A lone tryptophan marked one end of the site on the target, large ribosomal subunit protein bL25 from Alphaproteobacteria. All structures and outcomes here were computed, and no binding was measured.

Target sequence: MDIAMTIPATAKPSAGKTAAKAARKEGLVPAVIYGGAADPEMVAIDPRPIWKGLNERGFFAKVMALDVDGKQMNVLPRDVQFDRVTDQPIHVDFMRVNPDTIVKVRVPVDFVNEADSPGLKRGAVLNVVRHSVEVRCKAGEIPTKFDADLAGLQINDAVKYSMVQVSGNVTPTIVGRDFVIATVTAPSALKRQMMDQAAAAADGDGDAEGGDAEE

Starting minibinder, 73 residues: SELGRFMRKVRYEYGDPKLYELMKEYARKLRAAKGDKRRRFELMAEFIDESMKLNPVFDYPVTREFFKLVLAE

Folding the sequences together gives this model.
């Protein structure tokens, strides 16, 4: 099982909310570790590897090691809470995994060889329907990425899941159809579609709850 | 907020920092134009134009969800 990073951690706060507050004063981030038929465990983690990983694609599809006071465990990050002002992580949820744990993850899609697409060369745009594909797989077999090759694509062509290079033994959560990843689309046609959908959203056919929500 | 969580999903799950920054700019502009439907529609058209310029990658479902969340505020 590939480990994307090792995160230093300190075991649970000694006094609950006071220990969480103290951890943040020391520049650490509170986190919870759950799953694996064990009780949730509270830790404080070094945010620097988390911040580095968040600036790369696929953070939530990478298995990580937590080094909790010298003992390592393998975890999958499931949620990160951010401070609204500073945009810094303030809480992380981790799930315990072993190589055979079945997980649902979103694997990022890379679009490659765009310079070799005749459609894109002629000024069409790539309309990305799915930046990532949600799959089920063993935690030991999570792909780093899927590659969607754009070479040879003309205007109105599509990249479907069957055309994507998939590493690893994974099953998409959408079954029974060859779903669309991206399309090569004339810019004016795409803009028209988006303006029509924006107008429909503004009319609020399903979301007519007064329109003016307060924050 | 729900909008804030969605925009961070674009930044950190989808890995699109340029679109995230554009979303923050236009969320601010759209909030400031609350009650002015003509101006809001113009801003949405501008957002679409600017997002298509960032690179040849345009995210139709992300843009639709962004507008839905902003307009609900």

That tryptophan, W51, joined target L54 and F82 in meeting the binder's first helix. The binder's third and fourth helices lay along the target helix carrying M194 and M195, and the loop between them made backbone hydrogen bonds with the target strand at L126 and V128. Each variant was built on the best design so far, the template.

The first variant was Y12->E/R31->E. Binder Y12 had rested against target W51, L54 and F82, while R31, in the second helix, had no lasting contact. Predicted binding was essentially unchanged. Neither glutamate engaged the target, and the binder shifted, losing its contact with target F60 but adding others at L190, Q193 and M195. These may have offset the missing ring.

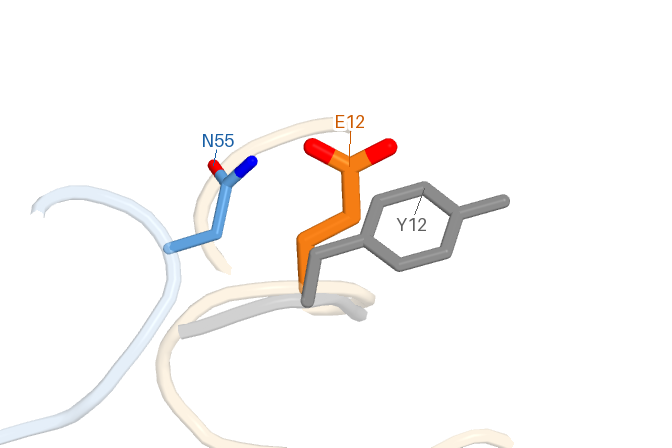
Y12->E near target N55, with the old binder laid onto the new pose; the old side chain is gray, the new one orange and the target blue. Each close-up shows one of several predicted models, with close polar atoms joined by dashes; some don't hold up in repeat predictions, and the text doesn't count them.

A45->M enlarged a third-helix alanine that touched target M195. The computed outcome was a loss against the template. The binder could not be placed reliably, so crowding by the longer side chain was only a guess.

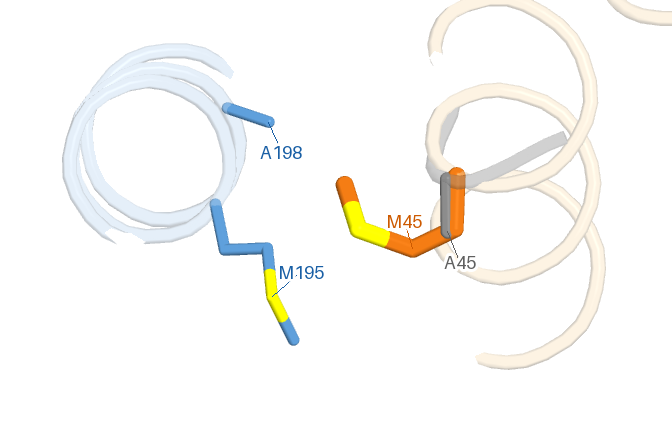
A45->M beside target M195 and A198.

Y12->I/R31->N again replaced the tyrosine by target W51 and the uninvolved arginine. Predicted affinity sank below the template's. No dependable pose emerged; a branched isoleucine may have fitted the patch poorly, but its effect could not be separated from the asparagine's.

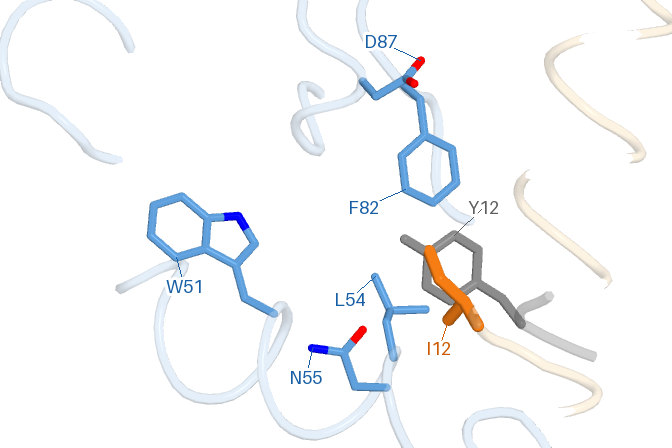
Y12->I among target W51, L54, N55, F82 and D87.

G15->W/Y20->N changed a loop glycine that grazed target R57 and a second-helix tyrosine hydrogen-bonded to target D87. The variant was expected to bind about as before. The tryptophan leaned on target N55 and R57, while the asparagine lost hold of D87, perhaps an even trade.

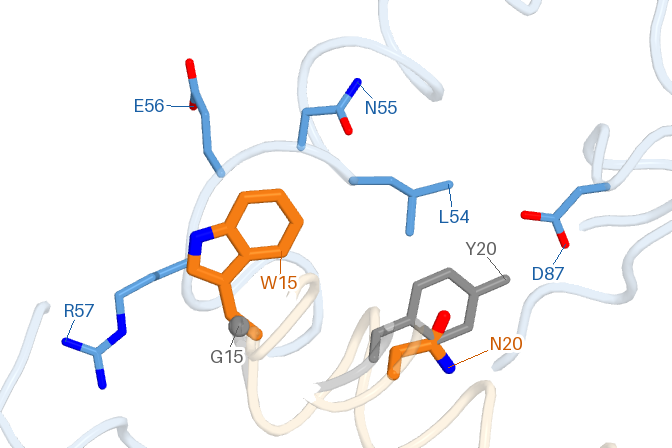
G15->W/Y20->N with target N55, R57 and D87.

In R8->N/D59->W, the first-helix arginine had touched target F82 and formed a salt bridge with D87, and the loop aspartate had hydrogen-bonded to target H131. The modelled verdict was neutral. The asparagine stayed against F82, and the tryptophan settled on target V128 and V129, where nonpolar contact possibly made up for the lost polar bonds.

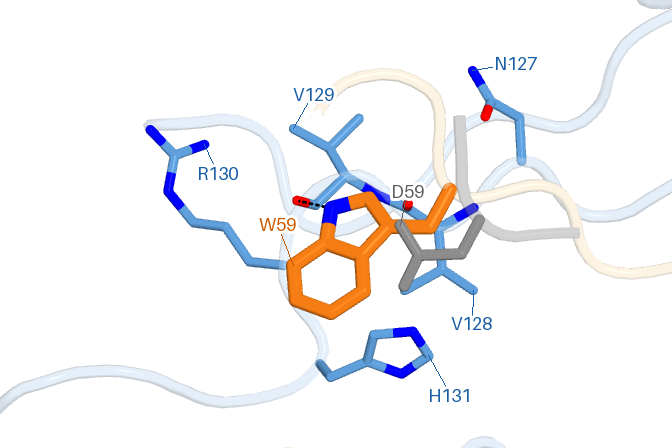
D59->W alongside target V128, V129 and H131.

F58->Y added a hydroxyl to the loop residue whose backbone paired with target L126 and V128 and whose ring met L190 and M194. Predicted binding was flat relative to the template. The pose was uncertain, however, making this weak evidence that the hydroxyl was tolerated. The starting design remained the template.

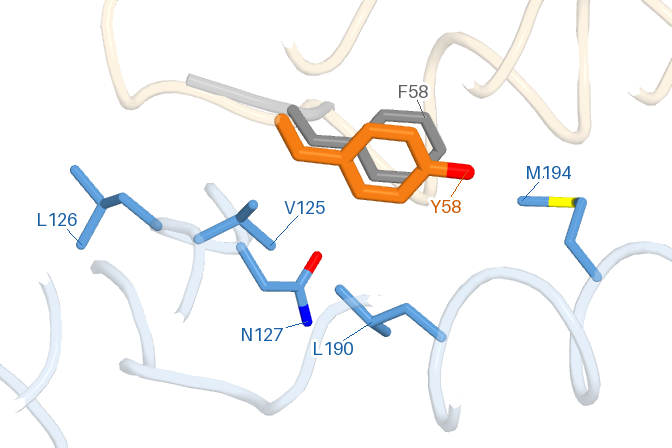
F58->Y near target L126, L190 and M194.

R8->F/A45->D/I48->E removed the arginine paired with target D87 and put acids at two third-helix positions: binder A45 had touched target M195, and I48 had touched target K191, M194 and M195. Modelled binding was impaired. There was no trustworthy pose to inspect, though charge against methionines and the lost salt bridge were both plausible costs.

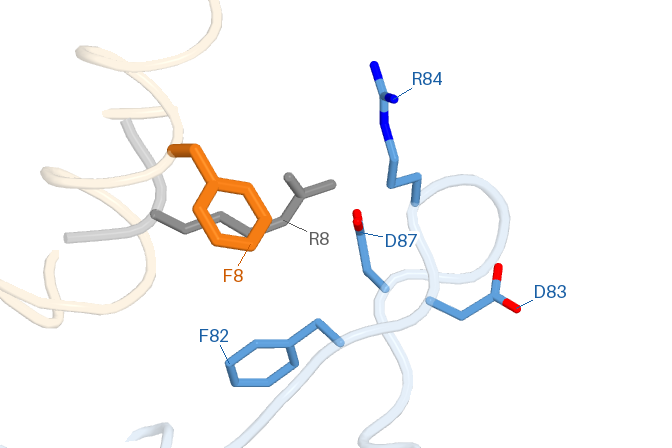
R8->F with target F82, R84 and D87.

V57->R replaced a loop valine lying against target L126 and V128. The predicted outcome was a large gain, and this variant became the template. The arginine kept contact with L126 and formed a salt bridge with target E114, suggesting that its aliphatic stem stood in for valine while its tip reached a new partner. Binder M44, M52 and F67 also picked up contacts with target M195, L190 and M194, respectively.

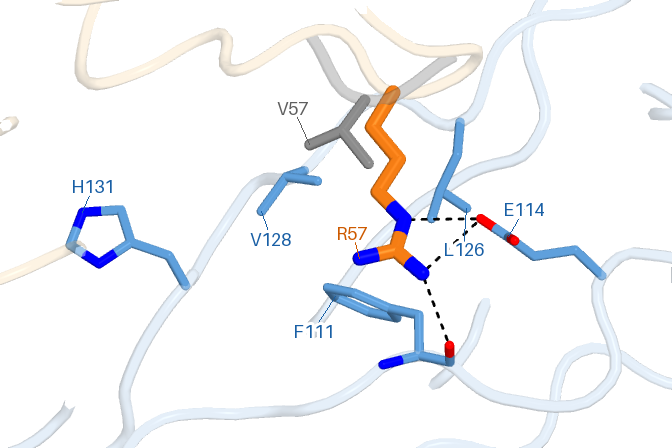
V57->R among target F111, E114, L126 and V128.

R57->Y/T63->I exchanged that salt-bridging arginine and a fourth-helix threonine touching target M194. Computed affinity fell below the template's. The tyrosine lay against target F111, L126 and V128 and hydrogen-bonded to the F111 backbone, while the isoleucine still met M194. Losing the charge pair with target E114 seemed the likeliest cause, although neither mutation was tried alone.

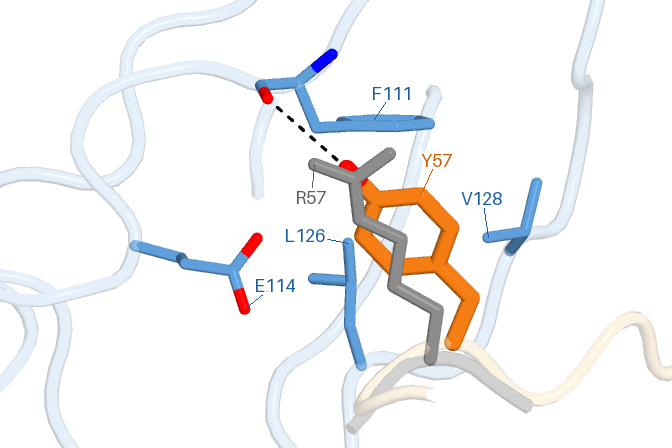
R57->Y among target F111, E114, L126 and V128.

E13->K/P56->G altered a first-helix glutamate resting on target F60 and a loop proline whose backbone bonded to that of target L126. The binder was now predicted to bind more readily, and both mutations were carried forward. The lysine still met F60, and the glycine only brushed L126, so the contacts did not explain the gain.

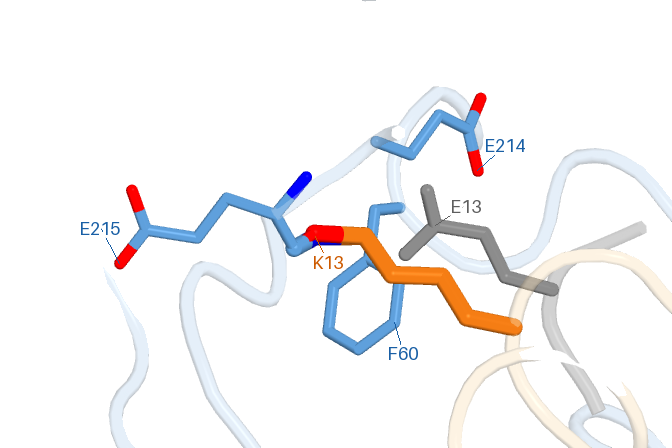
E13->K with target F60, E214 and E215.

R5->W/D49->Q changed a first-helix arginine with no steady partner and a third-helix aspartate salt-bridged to target K191. The computed verdict was unfavorable. The tryptophan reached target F82, but the glutamine hardly met K191; the new packing probably failed to repay the lost salt bridge.

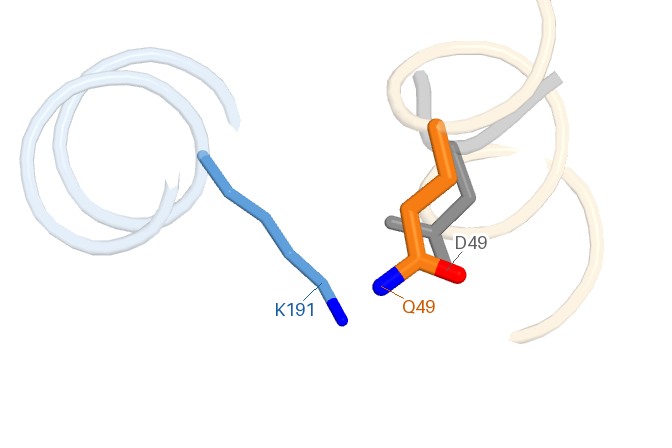
D49->Q beside target K191.

Y12->R/I48->Q put polar side chains in place of the tyrosine on target W51, L54 and F82 and the isoleucine on target K191, M194 and M195. Predicted binding was sharply down against the template. No reliable pose was found, but stripping hydrophobic contact from both patches at once may have left neither able to anchor the binder.

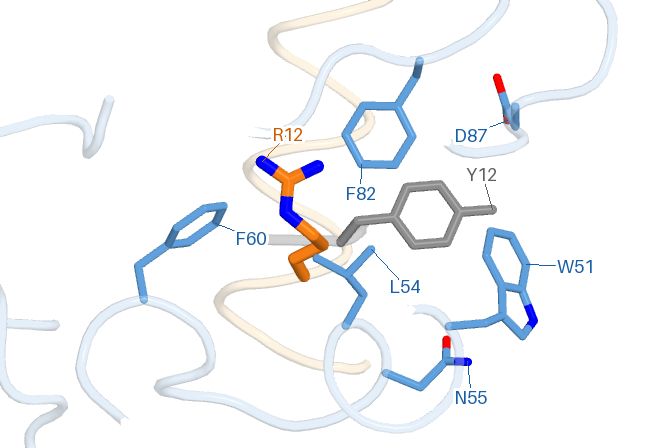
Y12->R, laid onto the earlier design's pose, near target W51, L54 and F82.

F58->W enlarged the loop ring that sat against target L190 and M194. Modelled binding was severely impaired. The tryptophan kept both contacts and the backbone bonds to target L126 and V128, so no lost partner accounted for the drop. The bulkier ring may have strained the fit between strand and helix.

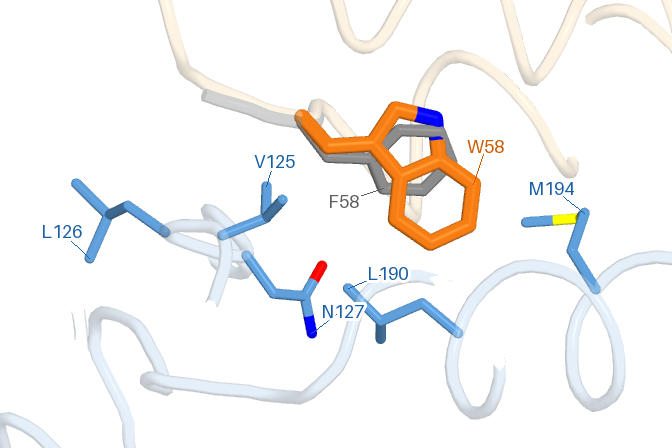
F58->W near target L126, L190 and M194.

Y12->F/I48->V trimmed the tyrosine by target W51 and the isoleucine by target K191, M194 and M195. The predicted result was a gain, giving a new template. The phenylalanine kept target W51, L54 and F82 and added D87, while the valine retained only K191. Both residues stayed hydrophobic, which presumably suited these surfaces, but either could have supplied the benefit.

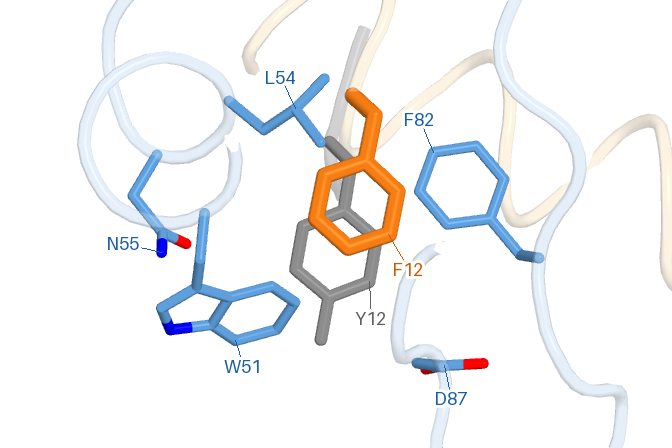
Y12->F among target W51, L54, F82 and D87.

K13->E/Y60->F/R64->L restored the glutamate next to target F60 and changed two fourth-helix residues. Binder Y60 had touched target L190, Q193, M194 and Q197, with hydrogen bonds to Q197 and, through its backbone, V128. Binder R64 had touched target Q197 and bonded to the E209 backbone. Predicted affinity rose above the template's, and all three mutations were kept. Binder F60 preserved the packing, lost the Q197 bond and made its backbone bond to target N127 instead. Binder L64 stayed on Q197, and E13 on target F60. Less polar residues may have suited the target helix, though no single mutation could be credited.

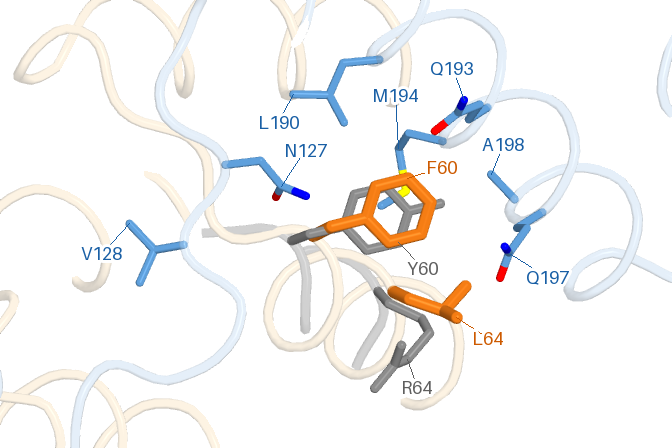
Y60->F/R64->L with target N127, L190, Q193, M194 and Q197.

That variant was the best overall. It carried Y12->F/I48->V/P56->G/V57->R/Y60->F/R64->L, had a confidently modelled interface, and was predicted to bind far better than the start.

Final sequence: SELGRFMRKVRFEYGDPKLYELMKEYARKLRAAKGDKRRRFELMAEFVDESMKLNGRFDFPVTLEFFKLVLAE

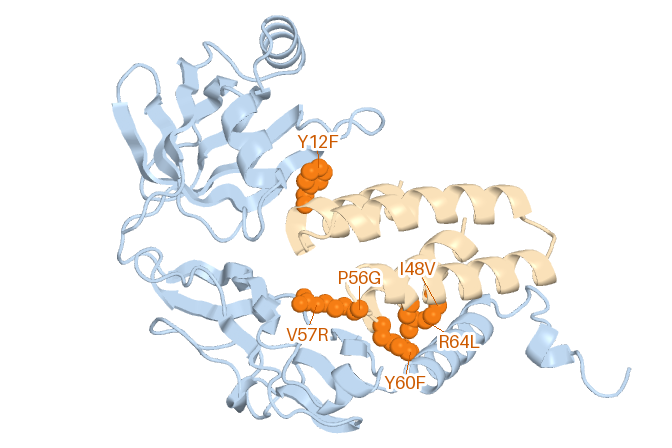
The final complex, with the target pale blue, the binder pale orange and side chains that differ from the start as orange spheres.

Overall, the predictions favored a binder loop paired with the target strand at L126 and V128, with arginine at binder position 57 reaching target E114 and phenylalanine at 58 resting on target L190 and M194. On the first helix, they favored phenylalanine at 12 against target W51, L54 and F82, although a shifted pose managed without a ring there. Along the target's methionine-bearing helix, the preferred binder had alanine at 45, a compact hydrophobic residue at 48, aspartate at 49 for target K191, and phenylalanine and leucine at 60 and 64.

The clearest things to avoid were tryptophan at binder position 58 and methionine at 45, each tried alone. Combined mutations also argued, less firmly, against polar residues at 48 and against giving up the salt bridges to target E114 and K191.